# Substitutions at the interface of a nanobody and an archaeal ATP-cone protein

A tyrosine on a helical face of the target, an archaeal ATP-cone domain-containing protein, lies against three hydrophobic side chains of the starting nanobody (VHH). Other tyrosines and several charged residues surround it. Nothing here has been measured: both the structures and the outcomes are computational predictions.

Target sequence: MVLIVKRKGHKEKFDEKKAYASCYYAARNCHYSEQKSEKIASAALSKLKSWLKGKNEIDSAELFQFIAKQLKQIDKDAGFMYETHRDIN

Starting binder: QVQLVESGGGLVQAEGSLRLSCLVSGDSFNSLFLGWYRQAPGKQREFVARIFVNGITDYADSVRGRFTISKDNSKKTLYLQMGSLQPEDTAVYYCRLLGDETYWGQGTQVTVSS

Numbering is sequential along each chain and follows no antibody scheme. The central tyrosine is target Tyr20. Each round alters the baseline, meaning the best binder so far, and all substitutions are in the binder.

## The charged edge of CDR2 and CDR3

Round 1 changes Arg50 to Lys and Asp58 to Ser, both in CDR2. Arg50 rests on target Tyr24 and forms salt bridges with Glu34 and Glu38, while Asp58 hydrogen-bonds to target Tyr24 and pairs with Arg28. With these substitutions, the binder is predicted to bind less avidly, and the baseline stays. Lys50 keeps both salt bridges, but Ser58 retains only packing against Tyr24. The lost polar contacts could be responsible, although neither change is isolated.

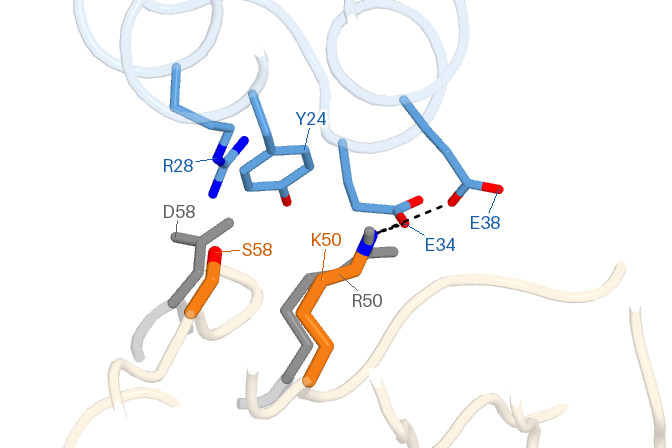
Arg50 to Lys and Asp58 to Ser, with old side chains in gray, new ones in orange, and target Tyr24, Arg28, Glu34 and Glu38 in blue. Throughout, dashed lines are the polar contacts of just the one model drawn; some don't hold up in repeat predictions, and the text doesn't count them.

Round 2 changes Arg50 to Ser and CDR3 Arg96 to Gly. Both arginines pair with target Glu38, and Arg50 also with Glu34. Versus the baseline, this variant is expected to be much the weaker binder. It cannot be placed reliably on the target, plausibly because two positive charges facing an acidic patch are gone.

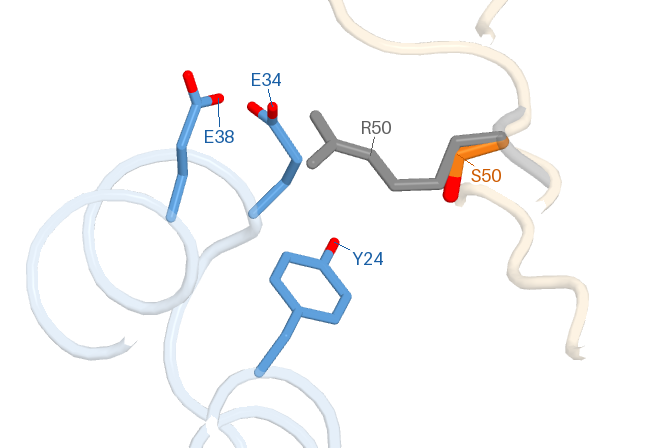
Arg50 to Ser, superposed on the earlier pose, beside target Tyr24, Glu34 and Glu38.

## CDR1 and CDR2 around target Tyr20

Round 3 changes Leu32 to Gln in CDR1 and Phe52 to Tyr in CDR2. Leu32 contacts target Lys17, Tyr20 and Leu45, and Phe52 covers target Tyr20, Ala21 and Tyr24. Predicted affinity falls sharply, and no dependable pose emerges. Both substitutions bring polar groups to a largely nonpolar surface, which may leave them without hydrogen-bonding partners.

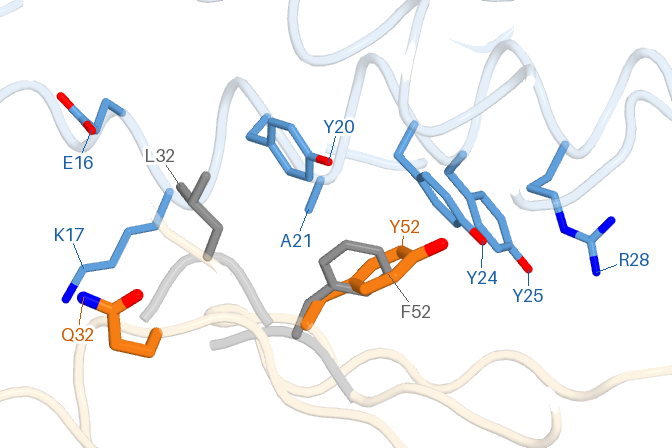
Leu32 to Gln and Phe52 to Tyr, superposed on the earlier pose, near target Lys17, Tyr20, Ala21 and Tyr24.

Round 4 changes Asn54, a CDR2 residue that grazes target Ala21, to Pro. The binder is predicted to bind more avidly, and this variant becomes the baseline. Pro54 makes no persistent target contact. Binder Leu32 shifts from target Lys17 to Glu16, and binder Arg50 loses its bridge to Glu34. These contacts do not explain the gain, but proline may restrict the loop to a suitable shape.

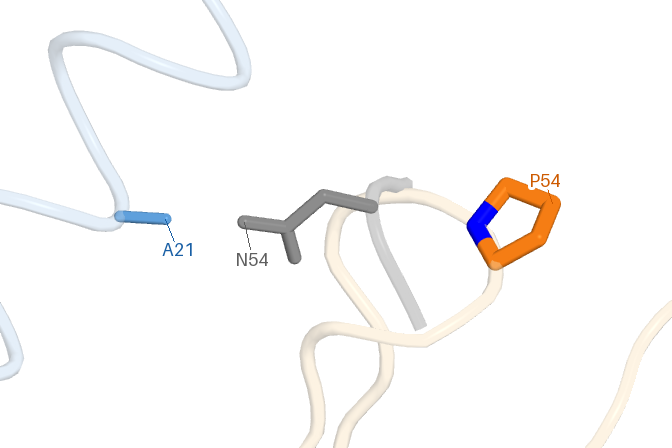
Asn54 to Pro beside target Ala21.

Round 5 changes CDR1 Phe33, which lies against target Tyr20 and Glu38, to Trp. The variant is modelled as about as good a binder as the baseline, so Phe33 stays. Trp33 keeps both contacts and adds a hydrogen bond to Tyr20, suggesting room for a larger ring but little benefit from it.

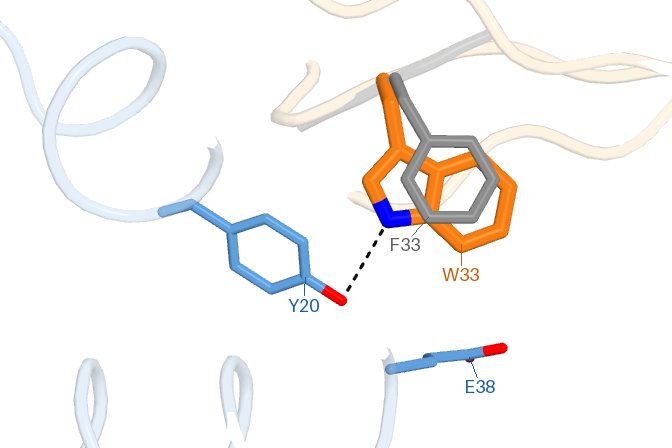
Phe33 to Trp with target Tyr20 and Glu38.

Round 6 changes Ser31 to Thr and Leu32 to Phe in CDR1. Ser31 only brushes target Lys17, whereas Leu32 contacts target Glu16, Tyr20 and Leu45. Computed affinity rises, and both substitutions are carried forward. Thr31 remains peripheral, and Phe32 sits on Tyr20 and Leu45. Binder Val53 and Leu98 gain contacts with target Lys18 and Tyr20, respectively, while binder Arg50 switches its bridge from Glu38 to Glu34 and some outlying packing is lost. Aromatic packing around Tyr20 is a plausible cause, though Thr31 may contribute.

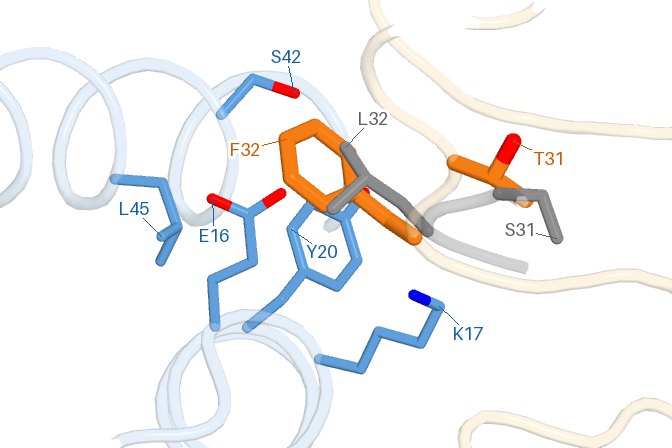
Ser31 to Thr and Leu32 to Phe near target Glu16, Lys17, Tyr20 and Leu45.

## The acidic patch and the neighboring rings

Round 7 changes Asp58 to Ala and Arg96 to Lys. Asp58 now only skims target Tyr25, and Arg96 pairs with target Glu38. The binder is expected to bind far less avidly, and its placement becomes uncertain. Lysine preserves the charge but may miss arginine's reach and hydrogen-bonding geometry. The loss of Asp58 could equally account for the result.

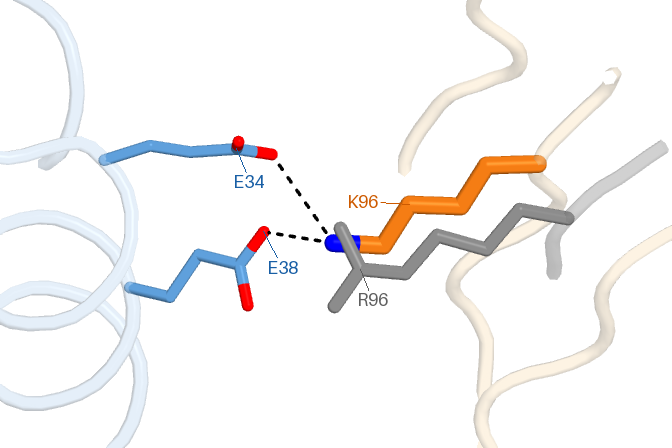
Arg96 to Lys with target Glu34 and Glu38.

Round 8 changes Phe33, the ring against target Tyr20 and Glu38, to Asp. This variant is predicted to be a far weaker binder than the baseline, and it has no reliable pose. Aspartate likely both removes the packing on Tyr20 and repels Glu38.

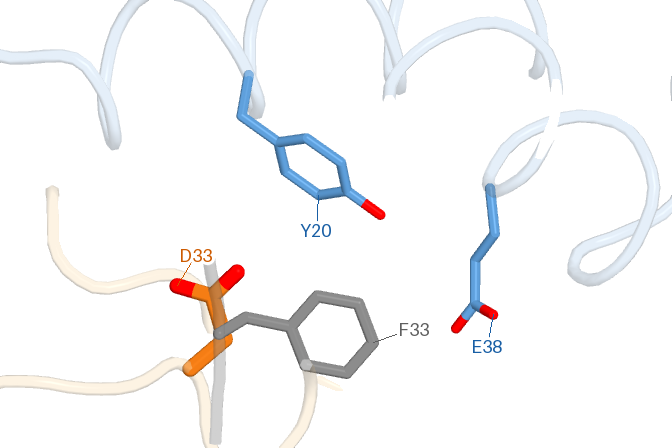
Phe33 to Asp with target Tyr20 and Glu38.

Round 9 changes Phe52, now spanning target Tyr20, Ala21, Tyr24 and Tyr25, to Met. Modelled affinity falls, so Phe52 stays. Met52 reaches the same residues, and some packing is even gained elsewhere. A rigid ring presumably fits among the tyrosines better than a flexible chain does.

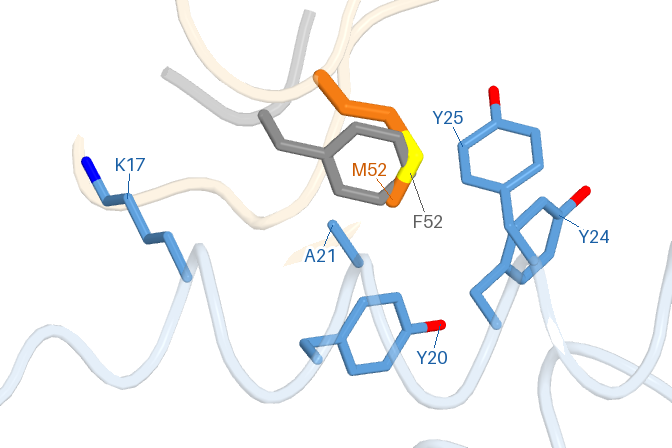
Phe52 to Met among target Tyr20, Ala21, Tyr24 and Tyr25.

## The rim and the CDR2 face

Round 10 changes Asn30 to Ser in CDR1 and Ile56 to Leu in CDR2. Asn30 hydrogen-bonds to target Lys49, and Ile56 lightly touches target Lys18, Ala21 and Tyr25. The binder is expected to bind more avidly, and both substitutions enter the baseline. Ser30 bonds to target Glu16 as well as Lys49, while Leu56 remains marginal. A small hydroxyl that both donates and accepts may suit this pair of opposite charges, but its effect is not separated from that of Leu56.

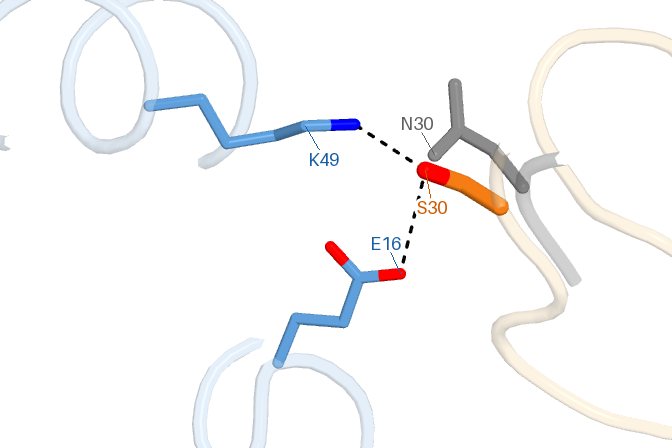
Asn30 to Ser with target Glu16 and Lys49.

Round 11 changes Phe52 to Tyr and Arg96 to Gly. Phe52 occupies the target's tyrosine cluster, and Arg96 now bridges target Glu34 and Glu38. Against the baseline, the variant is computed to be much the weaker binder. It adopts a different pose, in which Tyr52 hydrogen-bonds to target Asp15 and lies on Lys17 and Lys18, and Gly96 has no stable contact. The added hydroxyl, the lost salt bridges or both may displace the binder.

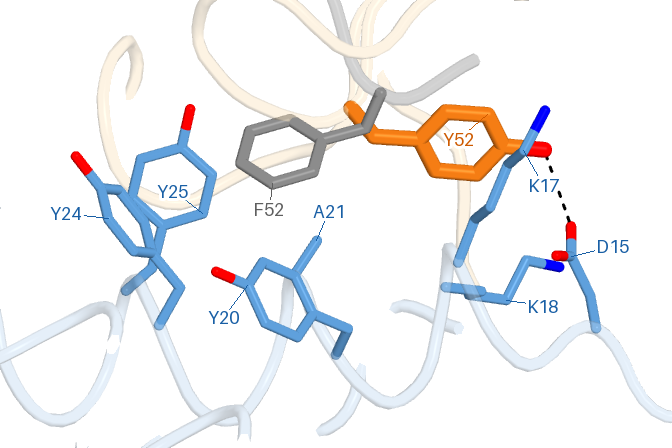
Phe52 to Tyr with target Asp15, Lys17, Lys18, Tyr20 and Tyr25.

Round 12 changes only Asp58, at the fringe of target Tyr25, to Ala. Predicted affinity drops steeply. Ala58 rests on target Tyr24, while binder Arg50 leaves that ring and engages target Glu38, and binder Ser30 loses its bond to Lys49. Asp58 may therefore act indirectly, perhaps by positioning Arg50. This substitution alone could also account for round 7.

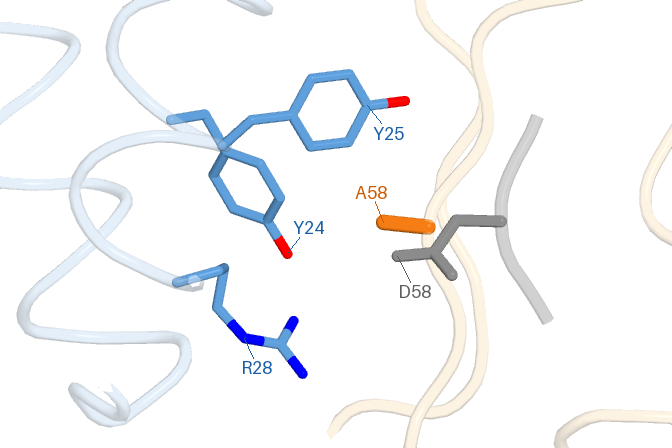
Asp58 to Ala near target Tyr24, Tyr25 and Arg28.

## CDR3 near target Lys49 and Tyr20

Round 13 changes Leu56 to Tyr and CDR3 Asp100 to Tyr. Leu56 grazes target Ala21 and Tyr25, and Asp100 forms a salt bridge with target Lys49. The binder is predicted to bind much less avidly. Tyr56 contacts target Tyr25 and Ile88, and Tyr100 hydrogen-bonds to target Glu16 and Lys49. CDR2 gains polar contacts, but these apparently fail to offset the loss of the salt bridge, the Ser30 bond to Lys49, and packing by binder Val53 and Leu98.

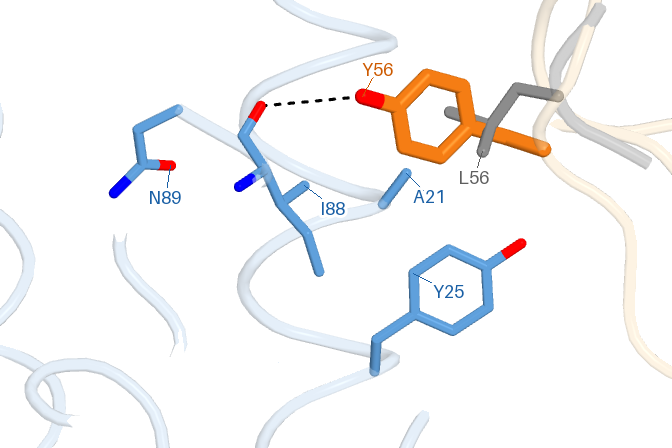
Leu56 to Tyr near target Ala21, Tyr25 and Ile88.

Round 14 changes CDR3 Leu98, which lies on target Tyr20, to Phe. The variant is modelled as a far weaker binder than the baseline. Phe98 still meets Tyr20, and binder Thr57 and Asp58 gain hydrogen bonds, but binder Ser30 and Val53 lose target Lys49 and Lys18, respectively. The larger ring may tilt the binder away from those contacts.

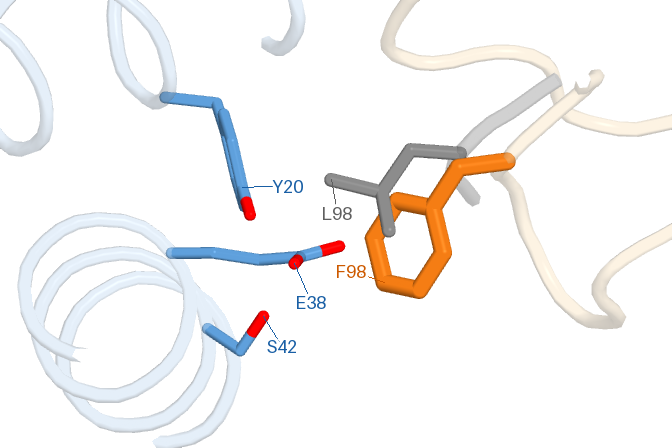
Leu98 to Phe with target Tyr20, Glu38 and Ser42.

Round 15 changes Phe32 to Val and Leu98 to Tyr. Both original residues contact target Tyr20, and Phe32 also reaches Glu16 and Leu45. Expected affinity falls markedly. Val32 only brushes target Lys17, and Tyr98 lies against target Glu38. Neither now covers Tyr20, which is a likely reason for the loss.

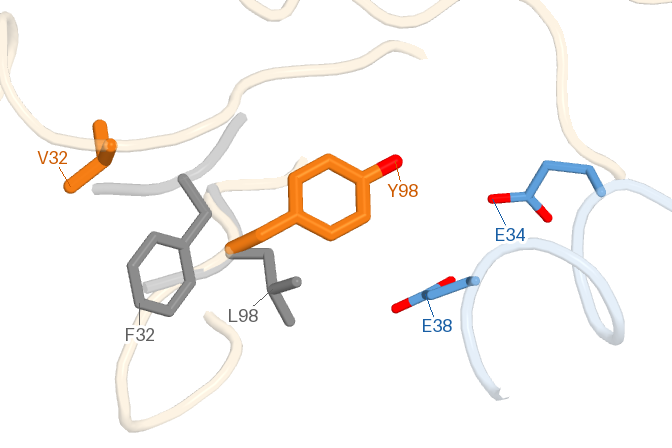
Phe32 to Val and Leu98 to Tyr near target Glu34 and Glu38, with the old binder superposed on the new pose.

## The tyrosine cluster and its flanks

Round 16 changes Ser30 to Thr and Phe52 to Val. Ser30 bonds to target Glu16 and Lys49, and Phe52 sits over target Ala21 among the tyrosines. The binder is expected to bind far less avidly, and no trustworthy pose results. Threonine keeps a hydroxyl, whereas valine is probably too short to fill the cluster, although the two effects cannot be separated.

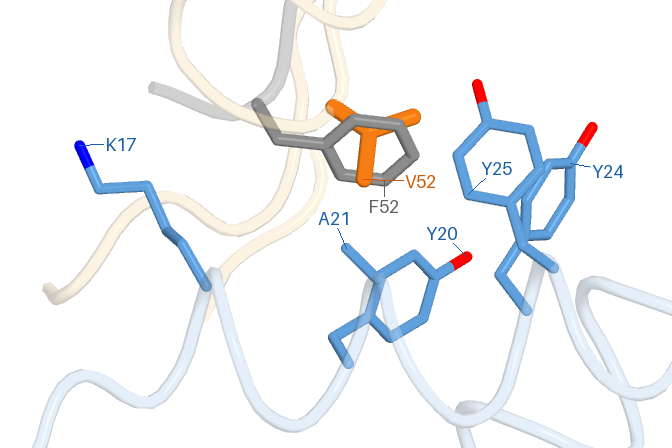
Phe52 to Val among target Tyr20, Ala21, Tyr24 and Tyr25.

Round 17 changes Phe52, within that cluster, to Leu, and Leu56, at its edge, to Thr. Relative to the baseline, the variant is predicted to be a much weaker binder. Leu52 keeps the same neighbors and Thr56 meets target Tyr25, but binder Ser30 and Asp100 both lose target Lys49. As with methionine, reaching the tyrosines may not replace a ring's fit against them.

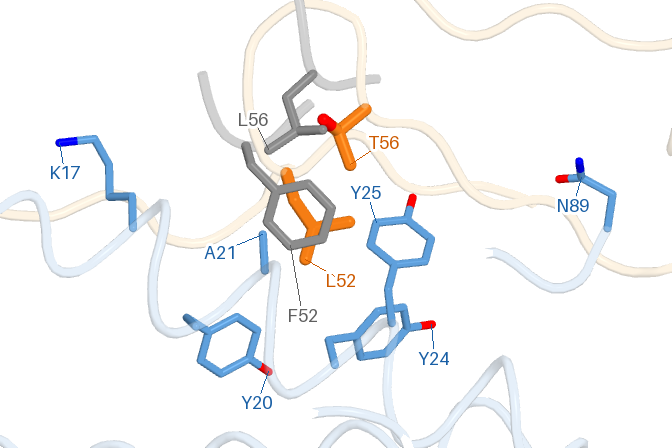
Phe52 to Leu and Leu56 to Thr near target Tyr20, Ala21, Tyr24 and Tyr25.

Round 18 changes CDR1 Phe29, which skims target Glu16, to Trp, and Phe52, in the tyrosine cluster, to Tyr. Computed affinity falls sharply. Trp29 makes no lasting contact, and the pose changes, with Tyr52 again bonding to target Asp15. This recurrence suggests that the cluster accommodates the hydroxyl poorly, though Tyr52 is never tested alone.

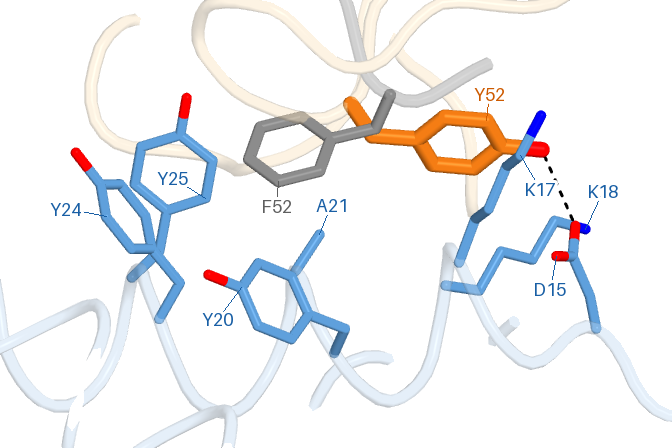
Phe52 to Tyr with target Asp15, Lys17, Lys18, Ala21 and Tyr25.

## The whole interface

The best design is the baseline from round 10, carrying Asn30 to Ser, Ser31 to Thr, Leu32 to Phe, Asn54 to Pro and Ile56 to Leu. It is predicted to bind far better than the starting nanobody, and its interface is modelled with confidence.

Final binder: QVQLVESGGGLVQAEGSLRLSCLVSGDSFSTFFLGWYRQAPGKQREFVARIFVPGLTDYADSVRGRFTISKDNSKKTLYLQMGSLQPEDTAVYYCRLLGDETYWGQGTQVTVSS

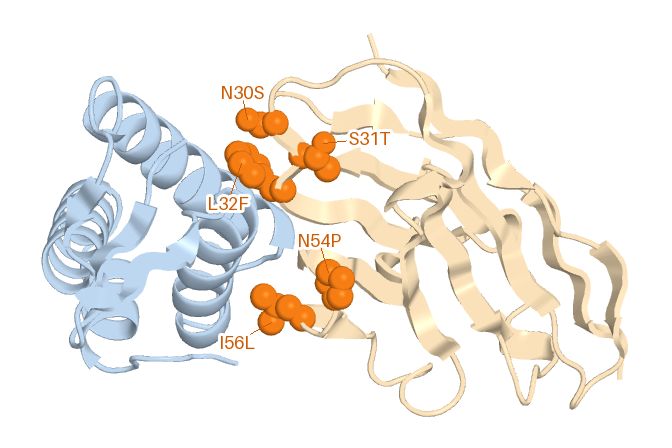
The final complex, with the target in pale blue, the binder in pale orange and the side chains that differ from the start as orange spheres.

The predictions favor a hydrophobic enclosure of target Tyr20, formed by binder Phe32, Phe or Trp at 33, Phe52 and Leu98. Phenylalanine at 52 also spans target Ala21, Tyr24 and Tyr25, and every variant that replaces it fares worse. Around this core, the favored binder offers Arg50 and Arg96 to the acidic patch of target Glu34 and Glu38, Ser30 to target Glu16 and Lys49, and Asp100 to target Lys49. Binder Pro54 and Asp58 are preferred despite little direct contact.

The predictions disfavor an acid at binder position 33, an aromatic ring at 98, alanine at 58, and combinations that remove the interface arginines. They also caution against adding contacts at the CDR2 edge at the expense of those with target Lys49.